Q: Which surface of the target, a bacterial YlxR family protein, does this nanobody cover?
Target: MLERTCLACGRKTAKRELLRLSRTPEGVFVIDARQKLPGRGAYVCPTRACAELLQRKKGLHHGFRQQVPPEIYQRILDFVQETTMIGDNSAD
Starting nanobody: QVQLVESGGGLVQPGGSLRLSCAASRSISWLTRMGWYRQAPGKERESVASHRSYRTPYYADSVKGRFTISRDNAKNTVYLQMNSLKPEDTAVYYCTTKDLFEDPISWGQGTQVTVSS

This is the structural model for those sequences.
Amino acid sequence: MLERTCLACGRKTAKRELLRLSRTPEGVFVIDARQKLPGRGAYVCPTRACAELLQRKKGLHHGFRQQVPPEIYQRILDFVQETTMIGDNSAD
Amino acid sequence: QVQLVESGGGLVQPGGSLRLSCAASRSISWLTRMGWYRQAPGKERESVASHRSYRTPYYADSVKGRFTISRDNAKNTVYLQMNSLKPEDTAVYYCTTKDLFEDPISWGQGTQVTVSS
Repeated sequence: MLERTCLACGRKTAKRELLRLSRTPEGVFVIDARQKLPGRGAYVCPTRACAELLQRKKGLHHGFRQQVPPEIYQRILDFVQETTMIGDNSAD
Repeated sequence: QVQLVESGGGLVQPGGSLRLSCAASRSISWLTRMGWYRQAPGKERESVASHRSYRTPYYADSVKGRFTISRDNAKNTVYLQMNSLKPEDTAVYYCTTKDLFEDPISWGQGTQVTVSS
């Protein structure tokens, strides 16, 4: 029922399978990994490929209809890479 | 807290197959690692397999090539397909979940797998 479209690749999938970016009511952009923060959301697949594509295409500029600080795109790339390294080949 | 219900254990002959299932009580996400541990009598609990969305599954060396973990996110269920079973695989198998940034790990009550002639 709750599906969203990745702003990078256009894939439509369950919201819980996507990384959410929130624009808070104060206009600050934050990663909302648990999908619990208030504000307008944008979604991207939590993969390196989609994080890189999002940055190249300025997908958040389009999704939020405004300029988005470039450091947010870098923070998304770093976050996706961090979550990939955590527990990738480890036991729980 | 997430409740986990395992099923599919039983008695099987060496070389046989079983498929374990584990249903979670809440929706799982790309941050959720689901997995399987096992504990044989008198031995320490060991990780068998685990998986997160968008990632290559982990397998213990002792089960590589014989066991396959999979998940059906629509059903909030993880599976462990166990082929070419050996007596050494006899154990209680526990389903687990862990959200990447949350502690502690959640455990099911376990399901017995017995591989015996």

A: It covers loops around the target's Arg16 and Arg34, a helix bearing Phe79 and Thr83, and the tail ending at Asp92. Nanobody numbering is sequential. All structures and binding changes here are computed, not measured.

Q: In the binder's CDR1, Ser27 touches target Arg16 and Arg33 touches Asp92. Should I prioritize S27E/R33K?

A: Yes, predicted binding rises, and this variant becomes the parent. Glu27 forms a salt bridge with Arg16, while Lys33 keeps the Asp92 contact and hydrogen-bonds to the target's Ser90 backbone. Either mutation could be responsible.

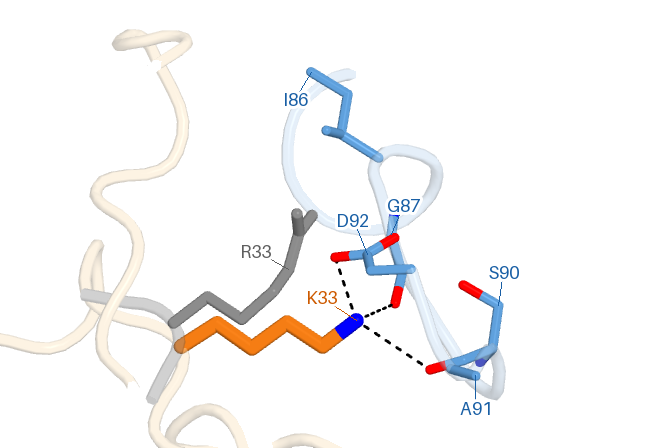
R33K near Ser90 and Asp92, with the old side chain gray, the new one orange and target residues blue. These views use one predicted model apiece and draw its polar contacts as dashes; only those that persist from model to model count as bonds in the text.

Q: Thr56 in CDR2 grazes the target's Asp88 and Asn89. Does T56A reduce affinity?

A: No, predicted affinity seems steady, and the parent stays. Ala56 makes no lasting contact, suggesting the threonine contributes little.

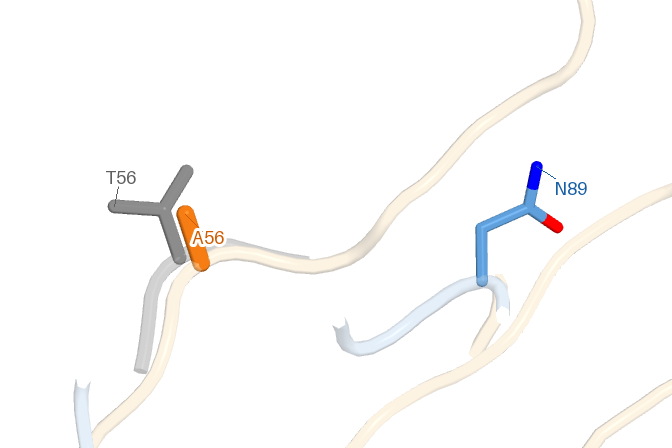
T56A beside target Asn89.

Q: Glu27 pairs with target Arg16, and CDR2's Arg55 rests against Thr84 and Asp88. Does E27Y/R55K improve or worsen binding?

A: It worsens predicted binding. Tyr27 touches Arg16 without a salt bridge, and Lys55 trades its packing for a hydrogen bond to Thr84's backbone. The lost charge pair may matter, but the mutations aren't separated.

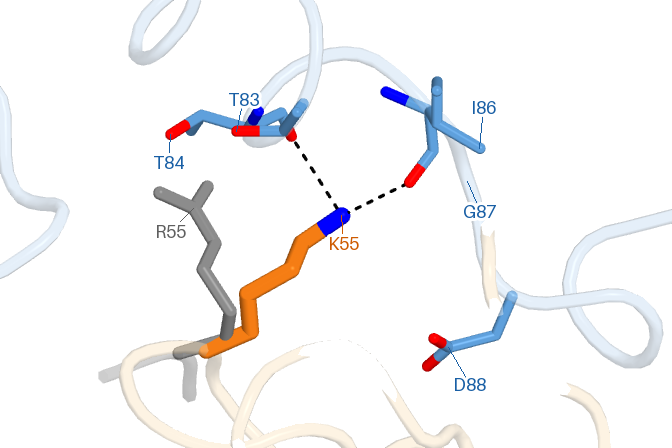
R55K near target Thr84 and Asp88.

Q: The backbone of CDR1's Ile28 hydrogen-bonds to target Arg16. Which way does affinity move with I28D?

A: Sharply downward in the prediction, with no reliable placement of the binder. A backbone bond doesn't explain that; perhaps the loop needs a hydrophobic side chain here to hold its shape.

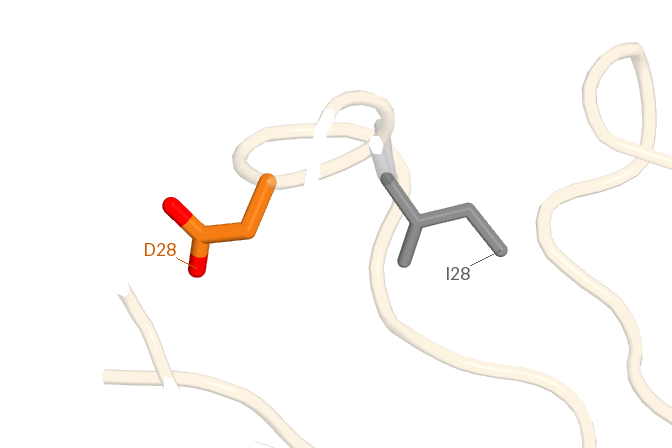
I28D, with the variant laid onto the parent's pose.

Q: CDR1's Trp30 nestles among the target's Glu17, Leu18, Leu19, Pro46, Phe79 and Thr83. CDR2's Tyr54 hydrogen-bonds to Arg11 and Glu17's backbone and touches Pro46 and Thr47. Does W30L/Y54F leave affinity intact?

A: No, predicted affinity drops steeply, and the pose becomes uncertain. Leucine may underfill the largely hydrophobic pocket, and phenylalanine lacks tyrosine's hydroxyl; either could be the cause.

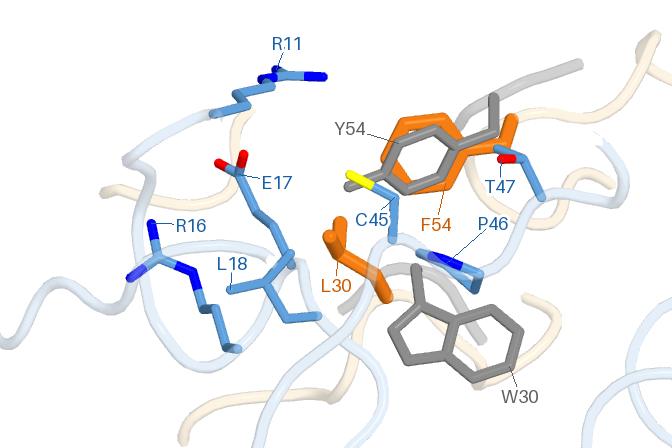
W30L/Y54F among target Arg11, Glu17, Leu18 and Pro46.

Q: Tyr54 has those same contacts, and CDR2's Tyr58 lies along the target's Asn89, Ser90 and Ala91. Could you tell me whether Y54W/Y58N improves affinity?

A: No, it is predicted to fall a long way, without a trustworthy pose. Tryptophan may crowd the site, or asparagine may cover too little of the tail.

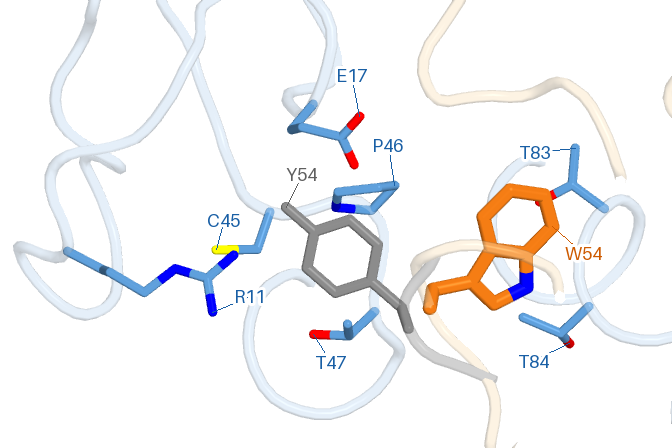
Y54W laid onto the parent's pose, near target Glu17, Pro46 and Thr47.

Q: Arg52 in CDR2 hydrogen-bonds to the backbone of target Thr83 and Ile86. Should I prioritize R52F?

A: No, expected binding falls heavily. Phe52 instead meets Gly87 and Asn89, bonding to the latter through its own backbone. Its ring cannot donate hydrogen bonds to the carbonyls near the helix's end, which probably explains the loss.

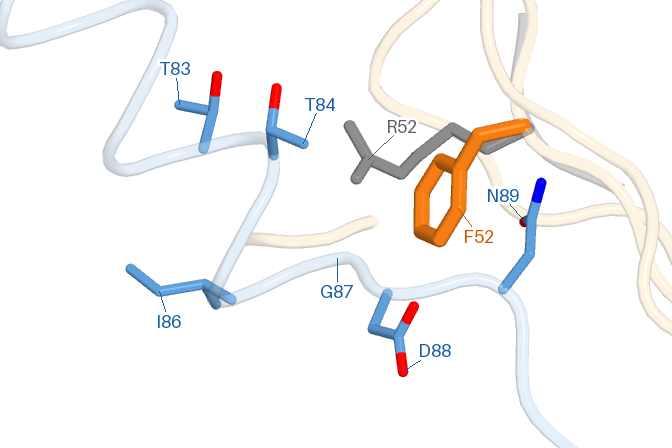
R52F near target Thr83, Ile86, Gly87 and Asn89.

Q: Glu27 pairs with target Arg16, while CDR3's Ile105 has no stable contact. Does E27S/I105V reduce affinity?

A: Yes, modelled affinity decreases. Ser27 only brushes Arg16, and Val105 grazes Asp92. The binder's Lys33 and Tyr54 also lose hydrogen bonds to Ser90 and Arg11, respectively. The missing salt bridge is a plausible cause, though not isolated.

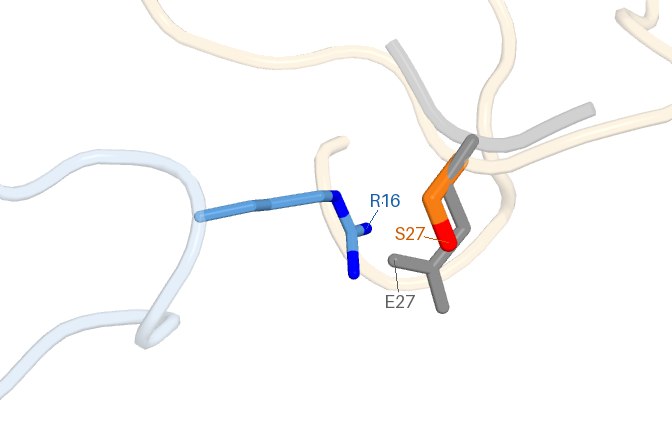
E27S beside target Arg16.

Q: CDR3's Glu102 forms a salt bridge with target Arg34. Does E102N help or hurt?

A: It hurts predicted binding. Asn102 has no steady contact, likely because a shorter, neutral side chain cannot hold the arginine.

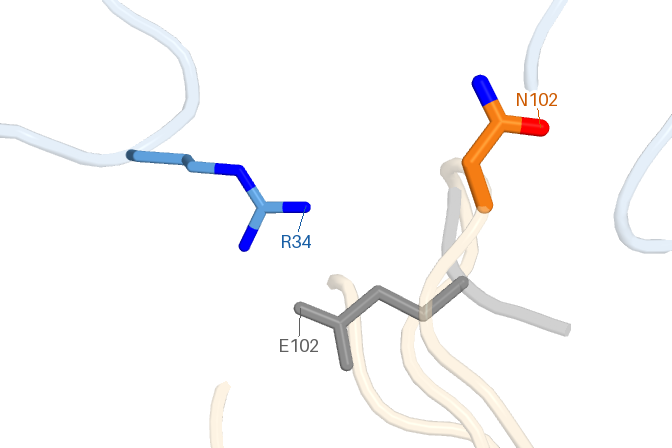
E102N beside target Arg34.

Q: With Glu27 on target Arg16 and Arg55 against Thr84 and Asp88, where does E27S/R55A take affinity?

A: Downward, by the prediction. Ser27 scarcely reaches Arg16, Ala55 loses hold of the target, and the binder's Asn76 loses a hydrogen bond to Arg16. Either mutation might account for the drop.

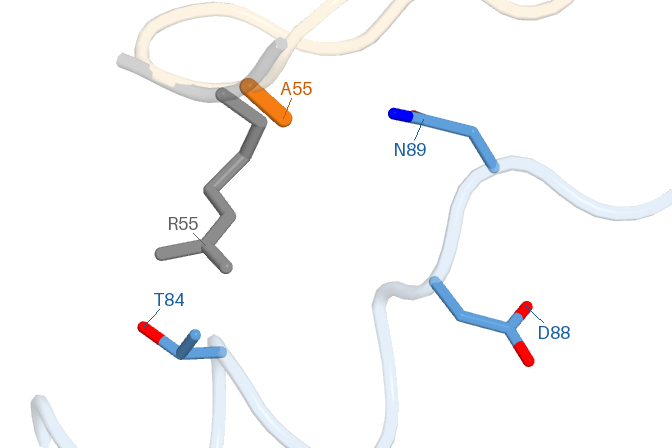
R55A near target Thr84, Asp88 and Asn89.

Q: Does R55A alone, at that Thr84 and Asp88 contact, leave affinity intact?

A: Yes, computed affinity is about the same, and the parent stays. Ala55 only skims Asp88, while the binder's Phe101 gains contact with Thr83 and Ile86. Arg55 appears dispensable, which points to E27S in the previous variant.

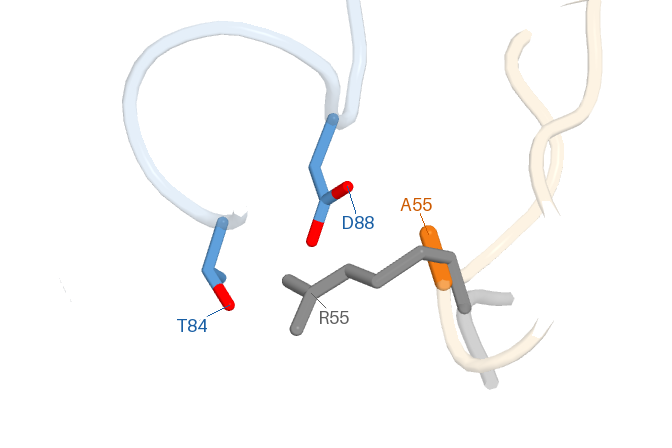
R55A beside target Thr84 and Asp88.

Q: Glu27 pairs with target Arg16, and Arg52 bonds to the Thr83 and Ile86 backbone. Does E27D/R52W improve affinity?

A: No, predicted affinity plunges, and no dependable pose emerges. Given R52F, losing the arginine is the likelier cause, although the shorter Asp27 may contribute.

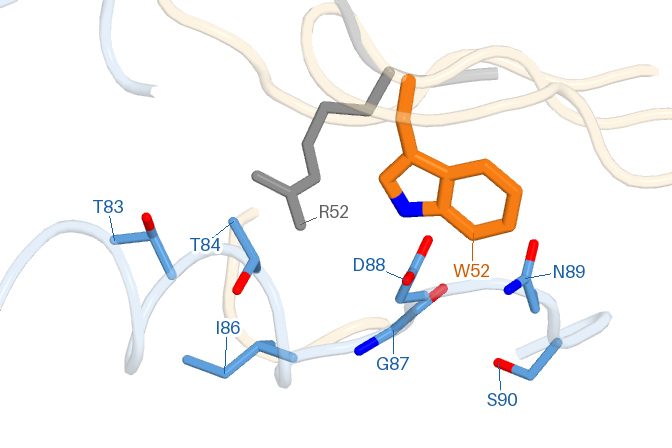
R52W laid onto the parent's pose, near target Thr83 and Ile86.

Q: Arg55 rests against target Thr84 and Asp88. Should I prioritize R55I?

A: Yes, predicted binding rises, making this the parent. Ile55 keeps both contacts, adds Asn89 and hydrogen-bonds to it through its backbone. A branched hydrophobic side chain may fit here more snugly than arginine or alanine. The gain comes despite the binder's Arg52 releasing Ile86 and its Asp99 releasing Arg34.

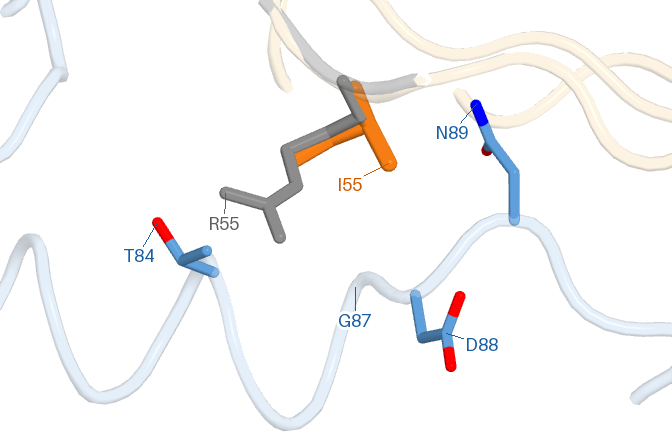
R55I near target Thr84, Asp88 and Asn89.

Q: Ile28's backbone bonds to target Arg16. CDR3's Phe101 touches Phe79 and Thr83, and its backbone bonds to Arg34. Does I28L/F101L reduce affinity?

A: No, predicted affinity increases, and this becomes the parent. Leu28 only grazes Arg16 and Glu17, and Leu101 lies against Arg34. Salt bridges form from the binder's Lys33 to Asp92 and from its Asp99 to Arg34. These may outweigh the lost contacts, but neither mutation can be credited alone.

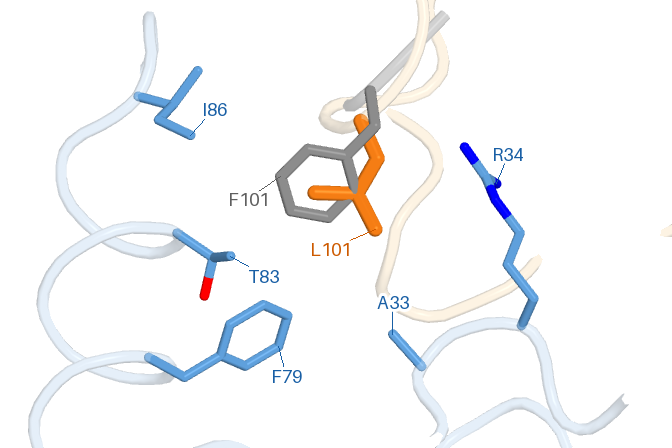
F101L near target Arg34, Phe79 and Thr83.

Q: CDR1's Ser29 touches target Arg16, and CDR3's Asp99 pairs with Arg34. Is S29L/D99S better or worse for binding?

A: Worse, as modelled. Leu29 reaches Arg16, Arg34 and Gln35, but Ser99 makes no lasting contact. The binder's Asn73 loses its hydrogen bond to Glu17, and its Arg71 comes near the like-charged Arg16. Added bulk or lost charge could be responsible.

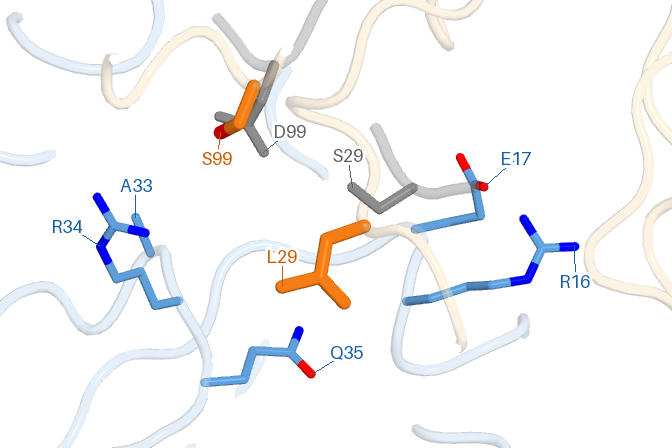
S29L/D99S near target Arg16, Arg34 and Gln35.

Q: Leu101 lies against target Arg34. Which way does affinity move with L101D?

A: Far downward in the prediction. Asp101 finds no steady partner, and the binder's Asp103 replaces Glu102 in pairing with Arg34. Another acid in this already acidic loop may rearrange it, while also removing hydrophobic contact.

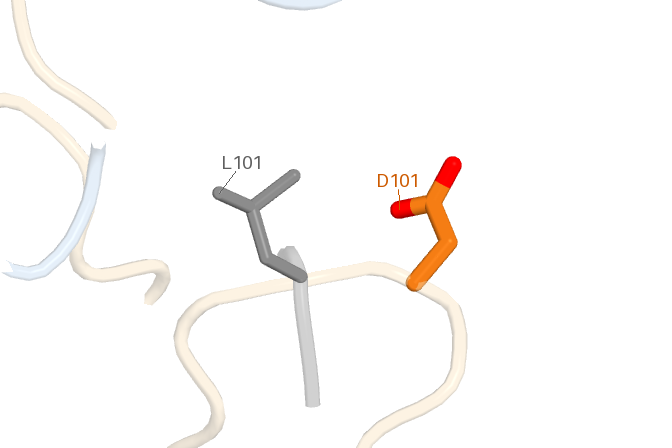
L101D, with the parent laid onto the variant's pose.

Q: Ser29 touches target Arg16, and Glu102 pairs with Arg34. Does S29E/E102N leave affinity intact?

A: No, predicted affinity drops greatly. Glu29 merely brushes Arg16 and Glu17, and Asn102 loses Arg34. E102N alone was unfavorable in an earlier parent; repulsion between Glu29 and target Glu17 may add to that.

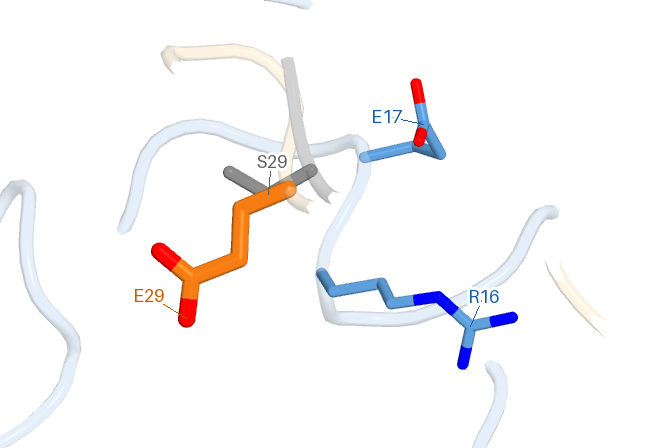
S29E near target Arg16 and Glu17.

Q: Which design comes out best overall?

A: The one carrying S27E/I28L/R33K/R55I/F101L. It is predicted to bind far better than the starting nanobody, with a confidently modelled interface.
Final sequence: QVQLVESGGGLVQPGGSLRLSCAASRELSWLTKMGWYRQAPGKERESVASHRSYITPYYADSVKGRFTISRDNAKNTVYLQMNSLKPEDTAVYYCTTKDLLEDPISWGQGTQVTVSS

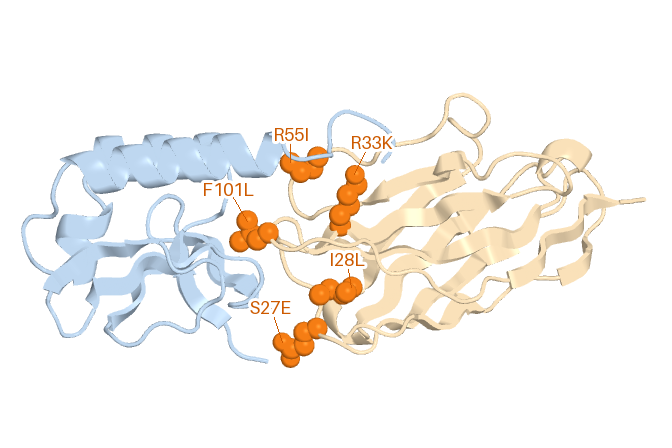
The final complex, with the target pale blue, the binder pale orange and mutated side chains as orange spheres.

Q: What does this target want from a binder?

A: The predictions favor keeping Trp30 in the pocket by target Leu19, Pro46 and Phe79, Tyr54 beside Glu17, and Tyr58 along the tail, although these were only changed in pairs. Position 52 favors arginine, which donates a hydrogen bond to Thr83's backbone.

They also favor complementary charges: Glu102 and probably Asp99 facing Arg34, Lys33 facing Asp92, and Glu27 beside Arg16, though that last salt bridge is absent from the final model. Hydrophobic side chains suit positions 28, 55 and 101.

Avoid aromatics at 52, aspartate at 28 or 101, and a neutral asparagine at 102. Larger replacements for Ser29 also look unpromising, though neither was tried alone.